# Mutating a minibinder against an acyl-homoserine-lactone synthase

Our target is the acyl-homoserine-lactone synthase from Candidatus Moranbacteria, or possibly one domain of it: MNGNQGIIASERRSGYQYDYNPVSIRAGSKKSSQETELVNDYFRRRHDMFSVKFGWEPVRADGMESDGYDLFGRCDYILSARSDGKVGAGCRLIWHTPTPTSRLPVQDFLNNPEEVKSNAVEISRMVSTPEASQNSKRFLWYLLGYLSEREVPGVYVTIRERLLRRYEHSGFYCYKRLPGKEKIKINRNGREEHFLPVWIDLDGYQEALKILSQLV

The starting minibinder is: MNEEKAYKLIRKYTDEKGFKKKIEKYLEENKDEYTEEEIKFTKKTVTFLADFLGDDDEMKSLLDAFY

Predicted starting complex, target first:
Amino acid sequence: MNGNQGIIASERRSGYQYDYNPVSIRAGSKKSSQETELVNDYFRRRHDMFSVKFGWEPVRADGMESDGYDLFGRCDYILSARSDGKVGAGCRLIWHTPTPTSRLPVQDFLNNPEEVKSNAVEISRMVSTPEASQNSKRFLWYLLGYLSEREVPGVYVTIRERLLRRYEHSGFYCYKRLPGKEKIKINRNGREEHFLPVWIDLDGYQEALKILSQLV
Amino acid sequence: MNEEKAYKLIRKYTDEKGFKKKIEKYLEENKDEYTEEEIKFTKKTVTFLADFLGDDDEMKSLLDAFY
């Protein structure tokens, strides 16, 4: 196991202060107290968004949102750690490994779940605070660089239909809708949200990484 | 086409709320400083970034998108 880099670091740029440096933390690893606090804060951010704001997941007394993938899946958390130890942005990577027990959440929605690629990853539970684009830019740059360094052949995501349509109009068409069911959730305000299973291959996310690299 | 010229403009505004509109306004006000190809590239890149990074309350970022 690689607890890796457990150390949170901040970075400054000319003209602006960036309080966030992304890290990668393996679920179930032995963690420093600092890493443990950061992962717990990520579960609180998931709770704030998925359980409280949108009502898509159960509310819990401990103020945290987690599921069976956090306990039993092969997961890495990619987190933007603020200098105060809080999460600014984060997501969960669930690895699809060549084992009989490996399963991705997206497989519940695919017409052909057995066609999920080995060594691919699912990105899920993406959260952010209402911070400016500075945090998002560095977080996404780190995430895509992380995947690119490991030559991940592609990613599975379950993405909001509205955002997929906007992205397609931008001309950076790295998303490919997969044949499958929609995941439908009802917001607290009664609005339906439709989530679609998509694939983004290596070429697609490397193009995005190239652009982000010009801006960080 | 000079991609670096586009990125220099984008870097100037990308950390500000509403950066897409600001960059598009700058391009319109200064279009004689850019080729048509450069304007097209800059607008495409900025639209992509607004989708990824979030530009205002109505244009939620990719960070709000993944279940």

Nothing here comes from an experiment: every structure and every effect on binding is a model's prediction.

Round 1. We begin with p.Tyr67Trp, at the binder's C-terminus, and the prediction is essentially unchanged. Like tyrosine, tryptophan lies against the target's Phe50, Trp56 and Phe195 and hydrogen-bonds to Glu57. It picks up Phe109 but gives up a backbone hydrogen bond with Thr158. The larger ring seems to fit without adding much, so the starting design remains the current lead.

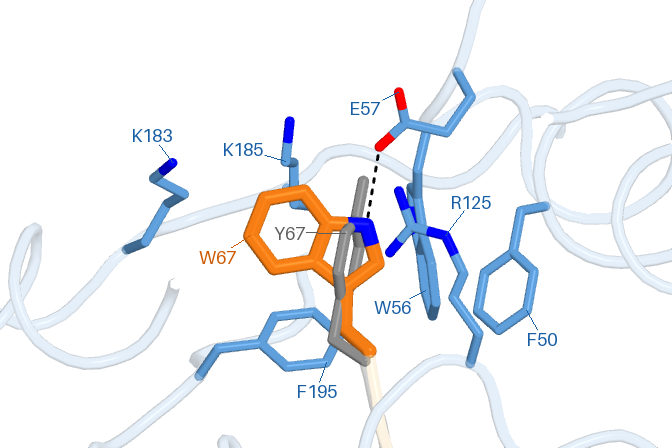
Here is p.Tyr67Trp near the target's Phe50, Trp56, Glu57 and Phe195, with the old side chain gray, the new one orange and target residues blue. Only one of the repeated predictions is pictured each time, with dashes for its possible hydrogen bonds; some don't hold up in repeat predictions, and the text doesn't count them.

Round 2. In the binder's first helix, p.Tyr7Met gives a predicted loss. Tyrosine rests against the target's Gln214, while methionine touches both Gln214 and Leu215, so the contacts alone don't explain the result. Perhaps a rigid ring serves better here than a flexible chain. We keep Tyr7.

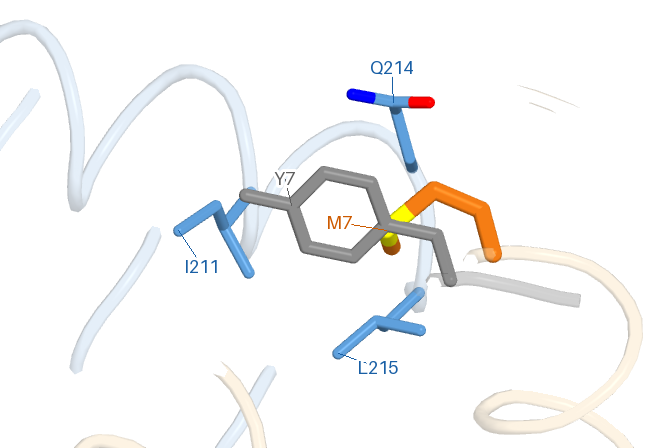
The mutation p.Tyr7Met is shown with the target's Ile211, Gln214 and Leu215.

Round 3. With p.Phe66Leu, in the binder's tail, the prediction comes out level. Leucine still meets the target's Met126, Val157 and Ile159, though it no longer reaches Ile123. This greasy pocket apparently accepts an aliphatic side chain as well as a ring. The current lead stays.

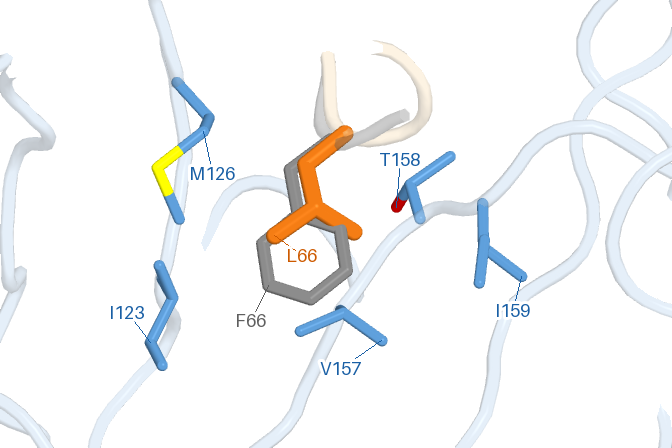
We see p.Phe66Leu among the target's Ile123, Met126, Val157 and Ile159.

Round 4. For p.Lys44Met, in the binder's third helix, the predicted effect is negative. Lysine has no steady partner on the target, and methionine only grazes Tyr205. Meanwhile the binder's Ser-free tail loses the backbone hydrogen bond from Ala65 to the target's Arg160. The cause is unclear, but the added hydrophobic surface finds little to cover. Lys44 stays.

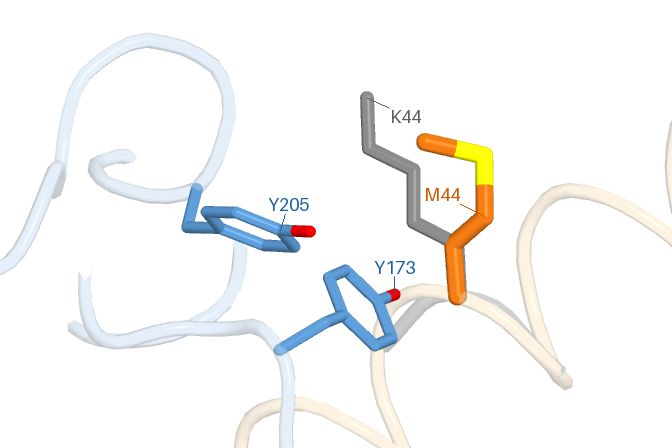
This overlay shows p.Lys44Met with the target's Tyr173 and Tyr205.

Round 5. Back in the first helix, p.Tyr7Ser comes out far behind in the prediction. The binder shifts, and serine sits against the target's Ile211 and Leu212 instead of Gln214. The binder's Arg11 loses its hydrogen bond to the backbone of target Gln214, and binder Asp15 loses its salt bridge to target Lys137. Taken with methionine, this suggests that tyrosine's bulk and shape help seat the helix, and we keep it.

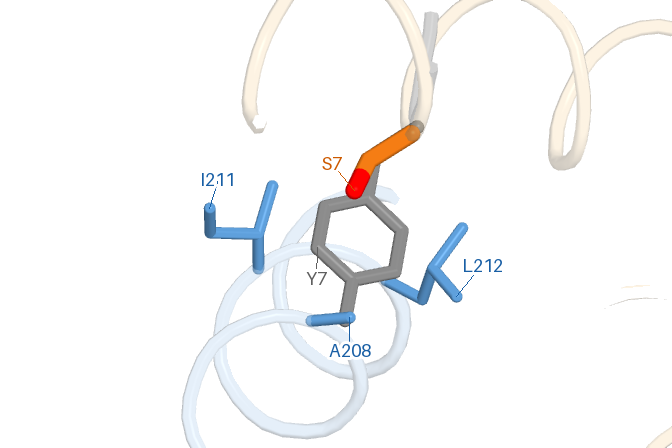
An overlay places p.Tyr7Ser beside the target's Ala208, Ile211 and Leu212.

Round 6. Next is p.Tyr67Arg, with no clear predicted gain or loss. Arginine keeps the target's Phe50, Trp56 and Phe195 as neighbors, along with a backbone hydrogen bond to Arg125, but drops Glu57, Lys183 and Lys185. Tyrosine, tryptophan and arginine all offer a flat group to those aromatic residues and all pair with the Arg125 backbone, which may be what counts. The current lead is unchanged.

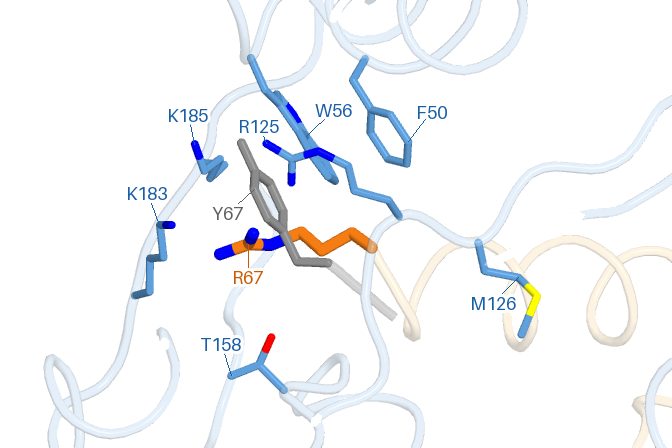
The close-up shows p.Tyr67Arg with the target's Phe50, Trp56, Arg125 and Lys185.

Round 7. In the third helix, p.Phe48Val leaves the prediction about where it was. Valine holds on to the target's Ala208 and Ile211 but lets go of Phe172. Nearby, the binder's Lys44 forms a salt bridge with target Glu207, which may offset the lost ring contact. We stay with Phe48.

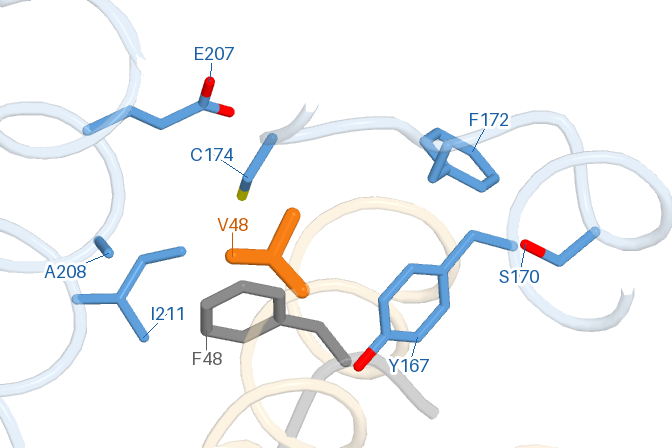
Here p.Phe48Val appears with the target's Phe172, Glu207, Ala208 and Ile211.

Round 8. A large predicted loss follows p.Arg11Phe, in the first helix. Arginine hydrogen-bonds to both the side chain and the backbone of the target's Gln214. Phenylalanine cannot, and it settles against Leu215 and Val216. The binder moves, breaking the salt bridge between its Asp15 and the target's Lys137. Those hydrogen bonds probably position the helix in a way that nonpolar contact does not, so Arg11 stays.

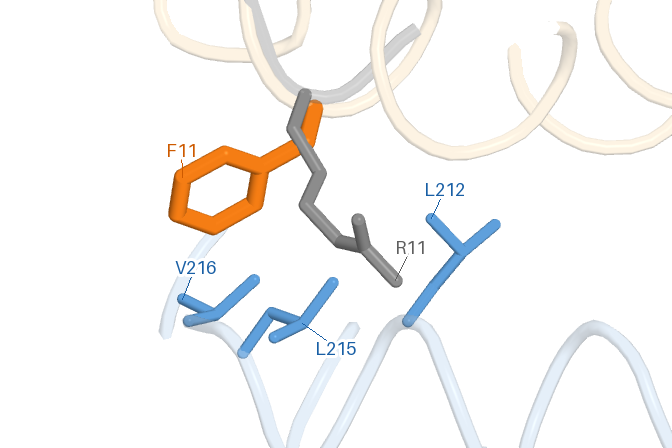
This overlay shows p.Arg11Phe next to the target's Leu212, Leu215 and Val216.

Round 9. In the tail, p.Ala65Ser comes out ahead in the prediction. Serine keeps the backbone hydrogen bond with the target's Arg160 and the contact with Leu163, and now leans on Arg160 instead of Ile159. A small polar group plausibly suits a spot beside arginine. The binder's Phe48 also gains the target's Tyr173, Cys174 and Glu207, so the benefit may not be purely local. This design becomes the current lead.

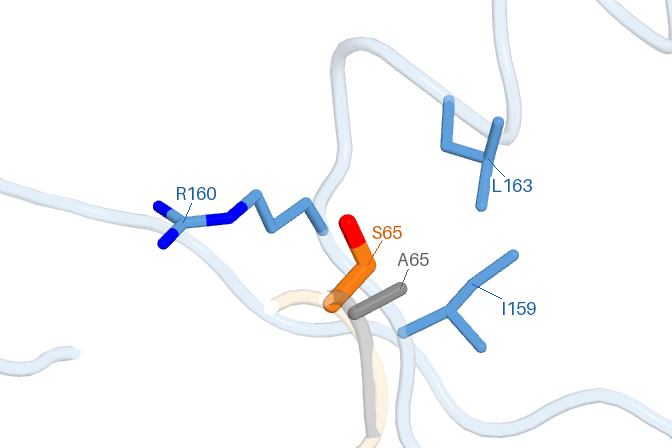
We see p.Ala65Ser beside the target's Ile159, Arg160 and Leu163.

Round 10. With Ser65 in place, p.Asp51Ala in the third helix produces a predicted loss. Aspartate makes a salt bridge with the target's Arg166 and a hydrogen bond to Ser170, and touches Tyr167 and Phe172. Alanine merely brushes Tyr167, and the binder shifts, pulling its Tyr7 away from target Gln214. The carboxylate seems to help hold the binder in position, and we keep it.

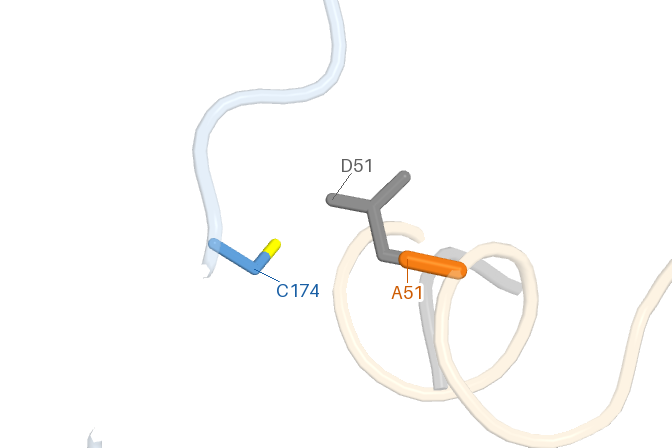
An overlay shows p.Asp51Ala with the target's Cys174.

Round 11. The predicted effect of p.Leu53Ala, further along the same helix, is negative. Leucine lies against the target's Lys137, whereas alanine only skims Ser136, Lys137 and Leu140. A methyl group is probably too short to cover this surface, which includes lysine's nonpolar stem. Leu53 remains.

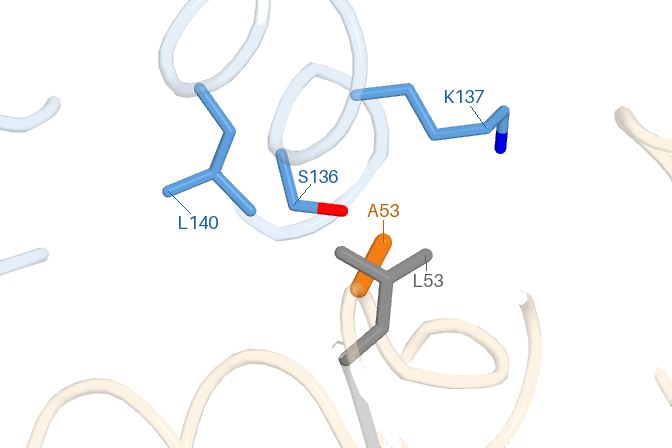
The mutation p.Leu53Ala is drawn with the target's Ser136, Lys137 and Leu140.

Round 12. Reversing a charge in the tail with p.Lys60Glu brings a predicted gain. In the current lead, lysine has no stable contact with the target. Glutamate lies against the target's Arg160 and Arg162, and its backbone hydrogen-bonds to Arg166. It shows no salt bridge, but an acid should suit this arginine-rich patch better than another positive charge. The design with Glu60 and Ser65 is now the current lead.

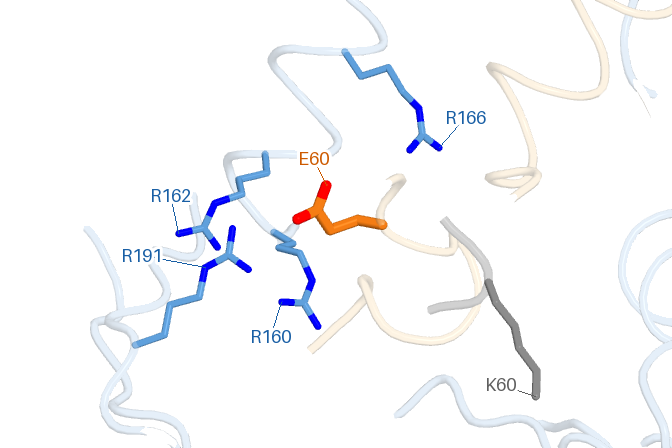
This overlay shows p.Lys60Glu with the target's Arg160, Arg162, Arg166 and Arg191.

Round 13. In the third helix, p.Leu49Gln falls far behind in the prediction. Both side chains touch the target's Leu215, so the partner alone doesn't explain a loss this large. The binder's Thr45 and Phe48 do lose contact with target Ile211 and Glu207, respectively. A likely cost is pressing a polar amide against a hydrophobic surface without a hydrogen bond to repay it. We keep Leu49.

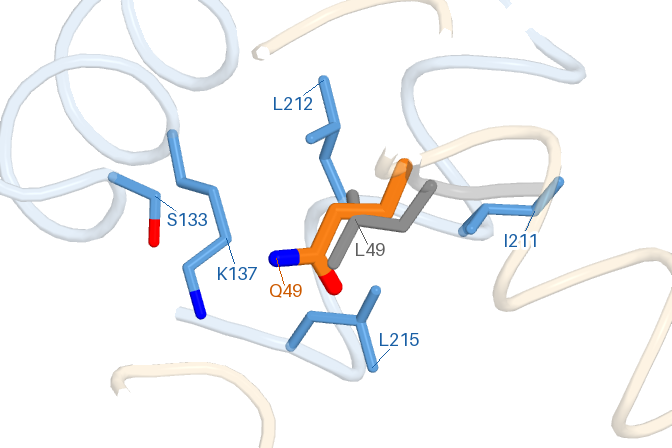
Here is p.Leu49Gln with the target's Lys137, Ile211, Leu212 and Leu215.

Round 14. Lengthening an acid with p.Asp51Glu makes no real predicted difference. Glutamate preserves the hydrogen bond to the target's Ser170, the backbone hydrogen bond to Arg166 and the contact with Phe172, and also rests against Arg166. Set beside alanine, this suggests that the carboxylate matters more than its exact reach. The current lead stands.

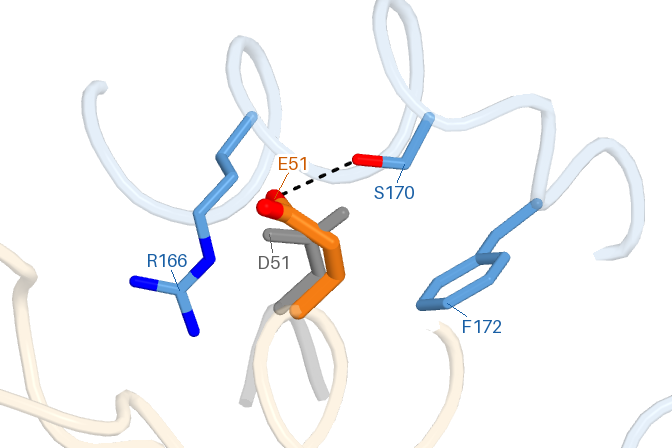
The close-up shows p.Asp51Glu with the target's Arg166, Ser170 and Phe172.

Round 15. Adding a hydroxyl with p.Phe66Tyr gives a predicted loss. Tyrosine stays among the target's Ile123, Met126, Val157 and Ile159, and gains Leu163 and a hydrogen bond to Tyr175. But it loses Ile200 and the backbone hydrogen bonds with Arg125 and Met126. Since leucine was tolerated, the pocket probably prefers a wholly nonpolar occupant, and making room for the hydroxyl may disturb the backbone. Phe66 stays.

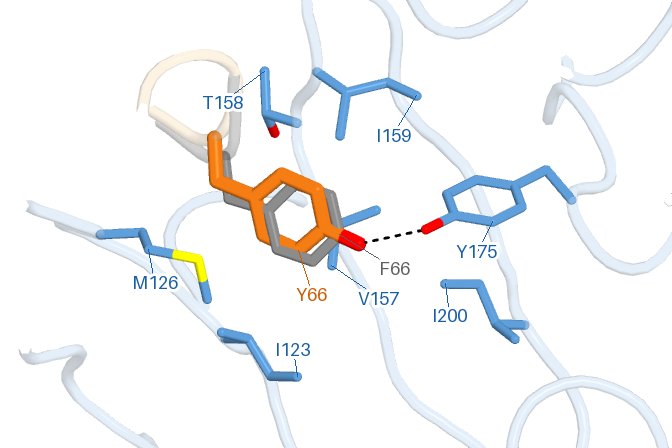
We see p.Phe66Tyr among the target's Ile123, Met126, Val157, Ile159, Tyr175 and Ile200.

The best design overall carries p.Lys60Glu+p.Ala65Ser. It comes out far ahead of the start in the prediction, and its interface is modelled with confidence.

Its sequence is: MNEEKAYKLIRKYTDEKGFKKKIEKYLEENKDEYTEEEIKFTKKTVTFLADFLGDDDEMESLLDSFY

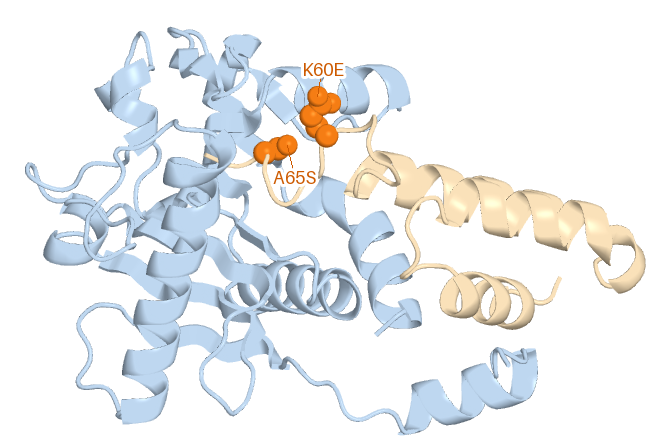
The final complex has the target in pale blue and the binder in pale orange, with the side chains that differ from the start as orange spheres.

So what does this target want? Along its C-terminal helix, the predictions favor the binder's aromatic Tyr7 and hydrogen-bonding Arg11 facing target Gln214, and hydrophobic Leu49 against target Leu215. In the binder's third helix, they also favor an acid at position 51, beside the target's Arg166 and Ser170, and leucine's bulk at 53, against target Lys137. Binder position 48 accepts either phenylalanine or valine.

In the binder's tail, the predictions favor glutamate at 60 and serine at 65, next to the target's Arg160. Position 66 suits phenylalanine or leucine, and position 67 tolerates tyrosine, tryptophan or arginine, each pairing with the backbone of target Arg125. The binder's Leu63 also sits in a largely hydrophobic patch, though its role is untested.

What should a binder avoid? The predictions argue against lysine at 60 facing the target's arginines, added polar groups at 49 or 66, smaller side chains at 7, 51 or 53, and hydrophobic replacements for Arg11 or Lys44.